# Mutating a minibinder against a TnsA endonuclease domain

The target is the TnsA endonuclease N-terminal domain-containing protein from Shewanella.

Target sequence: MEFDACFHHEYNDCIAVFGSQPEGFYYDFEGKRLPYTPDAIVHFIDGTVKFHEYKPYSKTFDPIFRAKFVAKKEAAQSLGADLILVTERQIRVNPILNNLKILHRYSGIYGLNTIQIELLKLIKRTGKISVNDVAITQSLSLGEARSYLYSLIHKGLIKTNLNQDDLTCNPSVWCIE

Starting binder sequence: MIRKLTKLEEKFLEELLKHNNDYVKEALKEVVKEFDHHHHHHHFSKRERKKMIRAALFDRLIN

Predicted starting complex, target first:
């Protein structure tokens, strides 16, 4: 679960940095001061700090867990942060999670080559264009078109509808405006 | 043009995050403020901005 969450964090442009097993804090529960170490910390570019508790959805219904979570969240808020509960229902959402894993496969390409610079110009002129149409108009194989375009999406230079369109099919891309 | 962290530098940043919550928070505030002041006339994608801020944060935390 934590591994899959990292794909979401890496491609969330509002998140500056994130880490696992951050420095813990104490919370008050049933008259006792108890230690707690969150599963992750997320620092947003806007200065917001959120701790994450990763838990299977089926295990979130336990009343003791829920009562402790409220106390932990209050303690996090007193420190100027927040604590959120994150389950597989937020993390393992398709096609978005599978799309992000696909983008990660194209993350090893450094810089921009001449073809990618020309593709950026093409996309800017046409507005919105599918991967297949890029392949056809630029005389590229489908694999080449995907490699160039998905590297550009990974770099954040063009967009696609990662939430709705499957990157193994024929998604459309467009410029960031 | 955009300073990219090496894999080793990324790893060190992750380790720094484990023990320095308040320090990281304050350092990030300063980095973002300096970035926005210095680059307000530049057109960067959100992804490029994130990467530049990450690199600046790393440099501040280790220096």
């Amino acid at each position: 679960m934590e591994f899959d969450a990292c794909f979401h964090h890496e491609y969330n442009d509002c998140i500056a940095v994130f880490g696992s097993q951050p420095e813990g804090f104490y919370y008050d529960f049933e008259g006792k001061r108890l230690p707690y170490t969150p599963d992750a910390i997320v620092h947003f570019i806007d200065g917001t700090v959120k701790f994450h508790e990763y838990k299977p959805y089926s295990k979130t219904f336990d009343p003791i867990f829920r009562a402790k979570f409220v106390a932990k969240k209050e303690a996090a808020q007193s420190l100027g942060a927040d604590l959120i509960l994150v389950t597989e229902r937020q993390i393992r959402v398709n096609p978005i999670l599978n799309n992000l894993k696909i983008l990660h496969r194209y993350s090893g390409i450094y810089g921009l080559n001449t073809i990618q610079i020309e593709l950026l110009k093409l996309i800017k002129r046409t507005g919105k264009i599918s991967v297949n149409d890029v392949a056809i108009t630029q005389s590229l194989s489908l694999g080449e078109a995907r490699s160039y375009l998905y590297s550009l999406i990974h770099k954040g230079l063009i967009k696609t509808n990662l939430n709705q369109d499957d990157l193994t099919c024929n998604p459309s891309v467009w410029c960031i405006e | 043009m955009i300073r990219k962290l090496t894999k080793l530098e990324e790893k060190f940043l992750e380790e720094l995050l484990k023990h320095n919550n308040d320090y990281v928070k304050e350092a990030l505030k300063e980095v973002v403020k300096e970035f926005d002041h210095h680059h307000h006339h530049h057109h960067f994608s959100k992804r490029e901005r994130k990467k530049m801020i990450r690199a600046a944060l790393f440099d501040r935390l280790i220096n």

All structures and changes in binding described here are computed predictions, and none has been checked by measurement.

Round 1. S45T changes a binder loop residue just before helix 3, where the serine grazes the target's K155 and G156. The mutant is a far better predicted binder and becomes the parent. T45 only brushes G156, while the binder's distant K4 gains a contact with target Y110. The local contacts do not explain so large a gain, though the branched threonine may steady the loop.

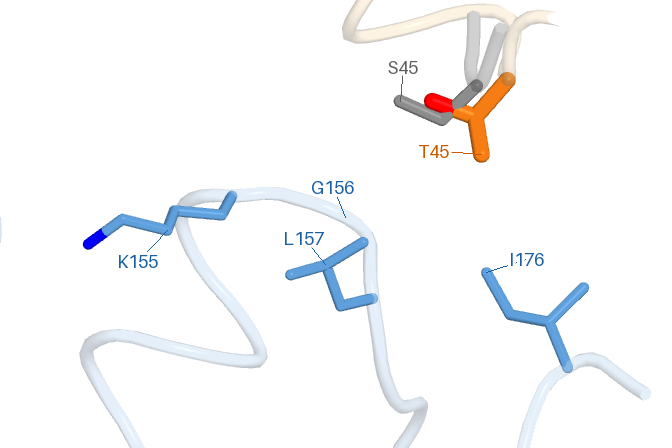
S45T with target K155, G156, L157 and I176, showing the old side chain in gray, the new one in orange and target residues in blue. Each close-up shows one of several predicted models, with close polar atoms joined by dashes; the text counts only contacts that most of the models share.

Round 2. L57Y replaces a helix 3 leucine that rests against target V17. It is predicted to bind far worse, so the parent stays. The complex no longer has a reliable placement. A plausible reading is that this spot suits a compact hydrophobic side chain and cannot fit a long ring with a polar tip.

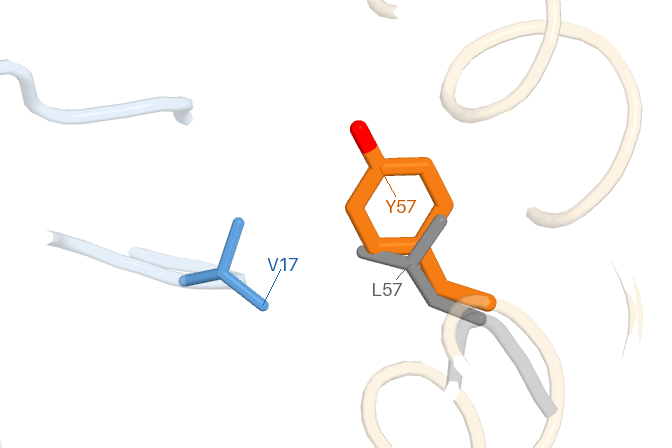
L57Y beside target V17.

Round 3. L28F alters helix 2, where the leucine lies against the target's strand residues A16 and H43. This mutation ranks far worse and is dropped. With no trustworthy binding arrangement, its contacts are unknown. Phenylalanine is hydrophobic too, so the trouble is probably its size and flat, rigid shape.

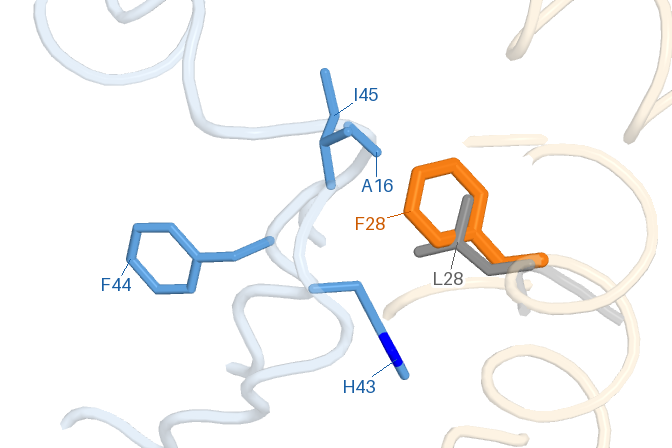
L28F overlaid on the parent's pose, with target A16, H43, F44 and I45.

Round 4. R54I swaps out a helix 3 arginine that hydrogen-bonds to the backbone of target A16 and touches V17. The result is a much poorer predicted binder, and R54 stays. The binder sits differently, and I54 makes no lasting contact with the target. Isoleucine lacks both the reach and the hydrogen-bond donors of arginine, which likely helped fix the original position.

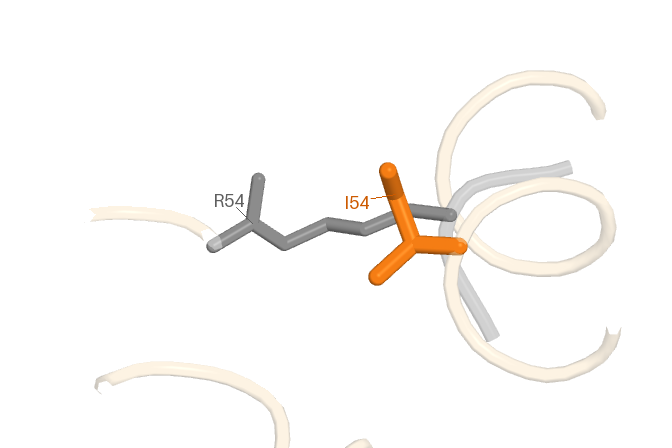
R54I with the parent overlaid on the mutant's pose and no target residue near enough to draw.

Round 5. R47Q also falls in helix 3. The arginine forms a salt bridge with target D13, hydrogen-bonds to the backbone of I153 and H154, and lies against D13, K155 and G156. The change is computed to be highly unfavorable and is discarded. The binder's position becomes uncertain. Glutamine can donate hydrogen bonds, but being shorter and neutral, it probably cannot tie these parts of the target together.

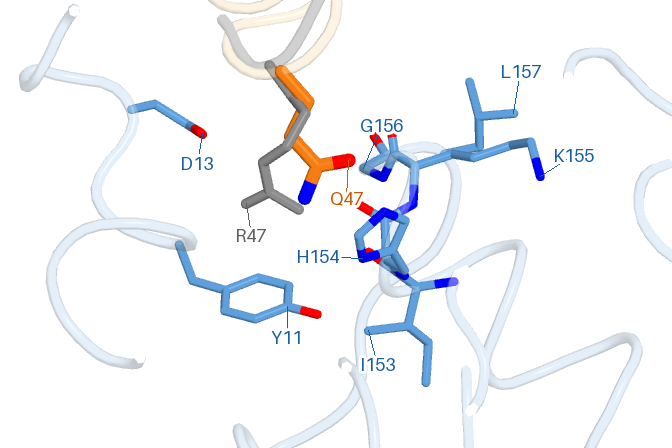
R47Q overlaid on the parent's pose, near target D13, I153, H154, K155 and G156.

Round 6. V24E mutates a helix 2 valine that sits against target H43. Predicted binding is far worse, leaving the parent unchanged. No dependable pose emerges. The likely cost is pushing a charged group, which prefers water, into a close nonpolar contact.

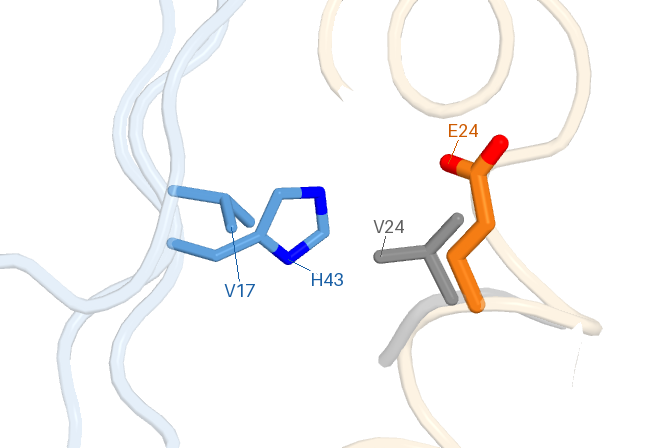
V24E overlaid on the parent's pose, with target V17 and H43.

Round 7. R49M replaces a helix 3 arginine that only skims target I45. It is predicted to be very harmful and is not kept. The mutant cannot be placed on the target with confidence. Losing so faint a contact does not account for this; the arginine may instead support the binder's fold or overall charge.

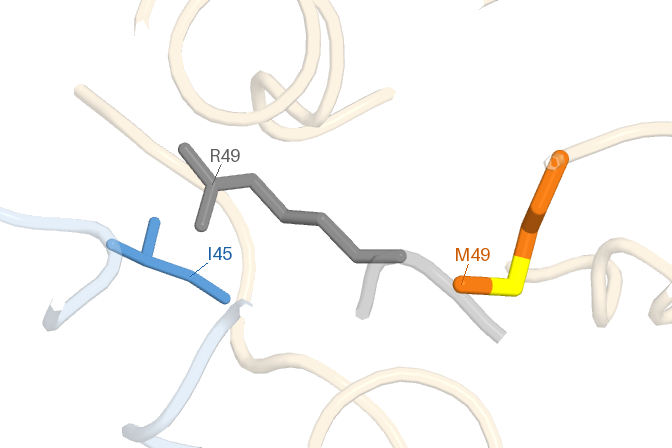
R49M overlaid on the parent's pose, beside target I45.

Round 8. E14R reverses the charge of a helix 1 residue with no consistent target contact. The mutant ranks far better and takes over as the parent. R14 forms a salt bridge with target E10 and rests on F18. Elsewhere, binder R54 also pairs with E10, and binder N20 gains a backbone hydrogen bond to target E23. Trading a negative charge for a positive one near E10 plausibly turns repulsion into attraction.

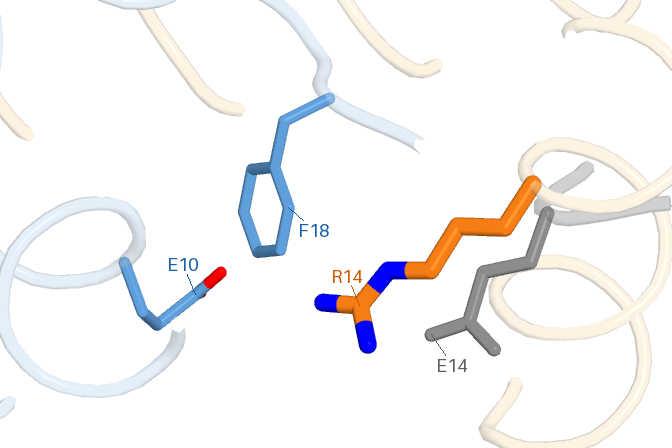
E14R with target E10 and F18.

Round 9. K4I changes the binder's N-terminal loop, where the lysine leans on target Y110. This is predicted to be helpful, and the mutation joins S45T and E14R in the parent. I4 touches the same tyrosine. A nonpolar side chain probably suits the aromatic ring better than a flexible, charged one.

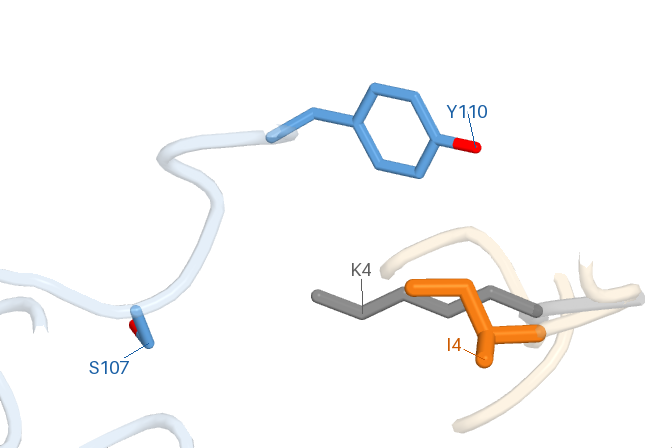
K4I with target S107 and Y110.

Round 10. N21I sits at the start of helix 2. The asparagine hydrogen-bonds with target E23, through both its backbone and its side chain, and nestles against I41 and F51. The mutant ranks about level with the parent, which is retained. I21 still touches I41 and F51 but loses the hydrogen bonds. Better hydrophobic packing may offset that loss.

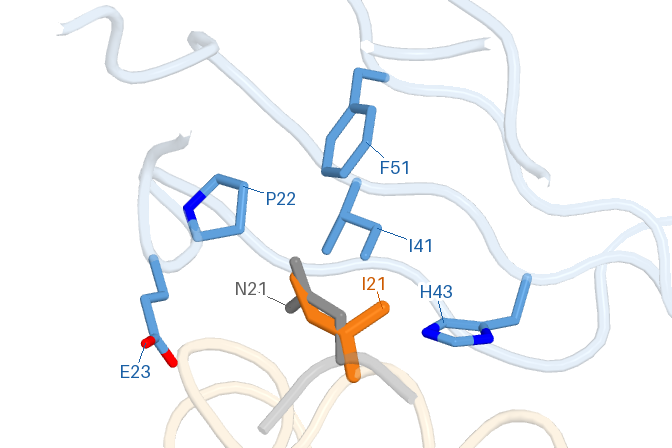
N21I among target P22, E23, I41, H43 and F51.

Round 11. K18R alters a helix 1 residue whose backbone hydrogen-bonds to the backbone of target E23. The swap is predicted to be harmless but brings no clear gain, so K18 remains. R18 keeps the bond and adds a contact with target Q21. The main interaction here does not use the side chain, which likely explains the tolerance.

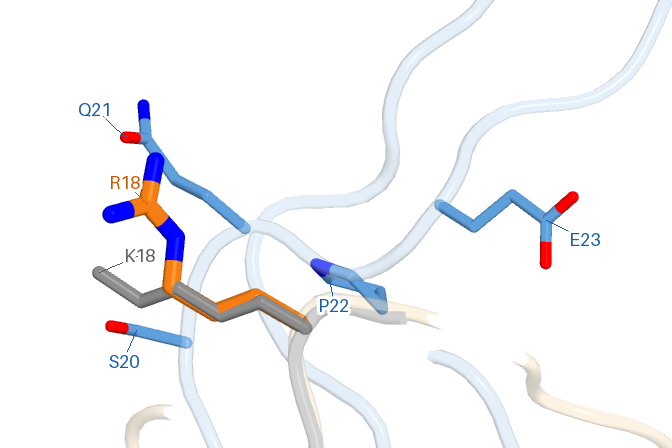
K18R with target S20, Q21, P22 and E23.

Round 12. K46P replaces a lysine early in helix 3 that lies against target D13. The mutant is predicted to bind worse and is set aside. P46 still touches D13, but distant contacts shift. Binder I4 leaves Y110 for target F3 and C6, and binder R3 gains a backbone hydrogen bond to target H104. Binder R14 loses target F18, and L17 loses V17. Removing a positive charge beside D13 may be the cost, and proline could also nudge the helix.

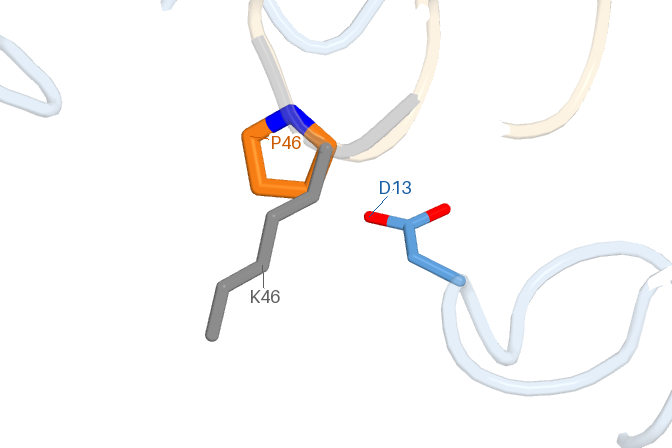
K46P beside target D13.

Round 13. E26K reverses a charge in helix 2, at a position with no regular target contact. It proves a far poorer predicted binder, so the glutamate stays. K26 does not engage the target either, and the contacts offer no explanation. One possibility is that E26 stabilizes the lysine-rich binder itself.

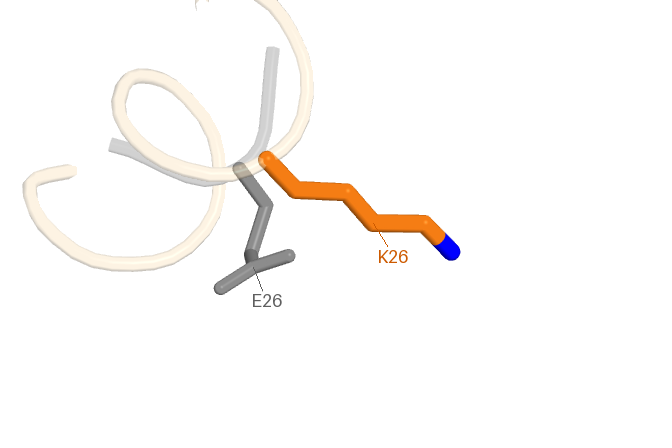
E26K, with no target residue near enough to draw.

Round 14. K25E mutates a helix 2 lysine that lies along target V49 and hydrogen-bonds to the backbone of G80. The change is computed to be unfavorable and is not adopted. E25 keeps the V49 contact and binder K29 now touches target G47, but the G80 bond is gone. That loss may be the cause, since a carboxylate cannot donate a hydrogen bond to a backbone carbonyl.

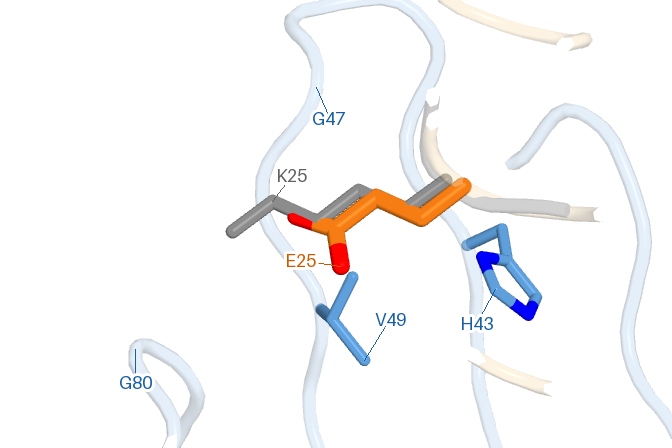
K25E with target H43, G47, V49 and G80.

Round 15. K25Q puts a neutral amide in place of the same lysine, the partner of target V49 and G80. It ranks far worse than the parent, which carries on. No convincing bound position is found. Since glutamine also fares poorly, negative charge alone cannot explain the glutamate result. Lysine's length and positive tip seem to matter, though it is unclear why glutamine suffers more.

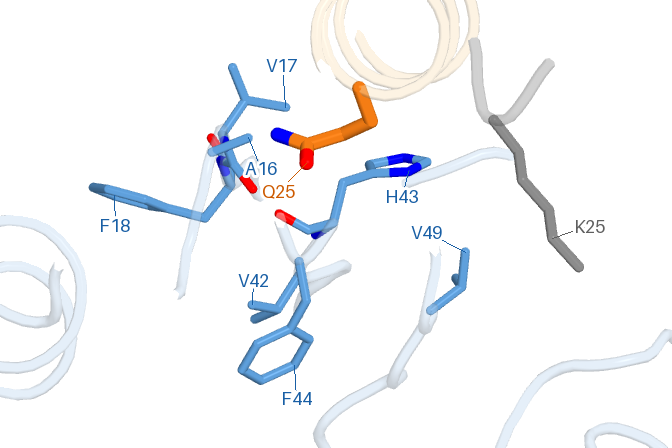
K25Q overlaid on the parent's pose, with target residues including A16, V17, H43 and V49.

Round 16. K46Y returns to the helix 3 lysine next to target D13. This mutant is a poorer predicted binder and is passed over. Y46 maintains the contact, as proline did. Both replacements remove a positive charge near the aspartate, suggesting that attraction matters here even without a defined salt bridge.

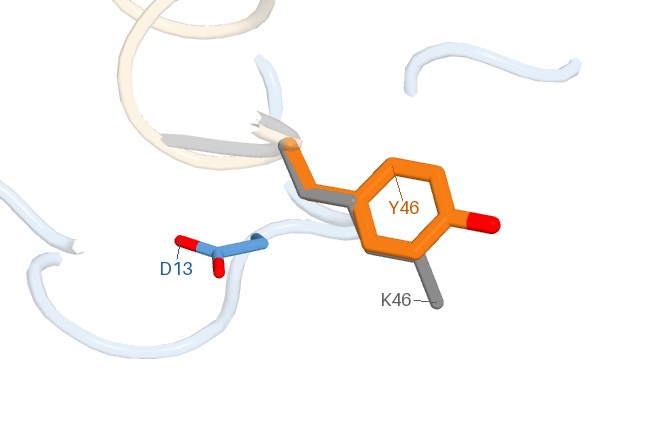
K46Y beside target D13.

Round 17. I2V trims a residue in the binder's N-terminal loop that has no persistent target contact. The mutation is computed to be roughly neutral, and the parent stands. V2 also stays clear of the target, so one carbon fewer probably changes little.

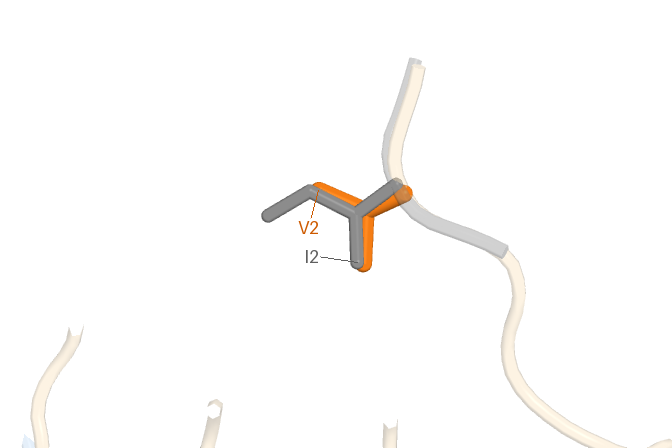
I2V, with no target residue near enough to draw.

The best design overall is the round 9 parent, K4I+E14R+S45T. It is predicted to bind far better than the starting design, and its interface is modelled with confidence.

Final binder sequence: MIRILTKLEEKFLRELLKHNNDYVKEALKEVVKEFDHHHHHHHFTKRERKKMIRAALFDRLIN

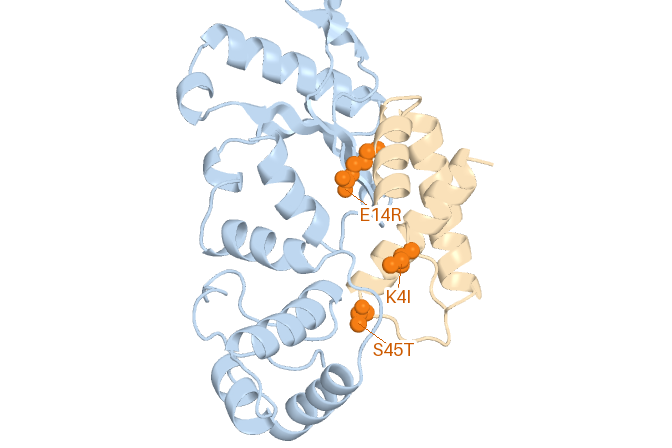
The final complex, with the target in pale blue, the binder in pale orange and the side chains that differ from the start as orange spheres.

Against this target, the predictions favor positive side chains facing the acidic E10 and D13. Binder R47 and K46 lie against D13, while R54 and K51 pair with E10. R14 is favored nearby, although in the final model it rests on F18 and its own salt bridge does not persist. Long hydrogen-bond donors also reach the target backbone: R47 to H154, R54 to A16, K25 to G80 and the untested K50 to the stretch from H9 to I15.

On the target's strands, the predictions favor aliphatic side chains, with binder V24 on H43, L28 on A16 and H43, and L57 on V17. Isoleucine at binder position 4 suits target Y110, and threonine is preferred to serine at binder position 45. Binder positions 2, 18 and 21 tolerate the substitutions tried.

The computed results argue against aromatic rings at binder positions 28 and 57, a negative charge at 24, and removing the positive charge at 25, 46, 47 or 54. They also favor keeping the binder's E26 and R49, even though these make little or no contact with the target.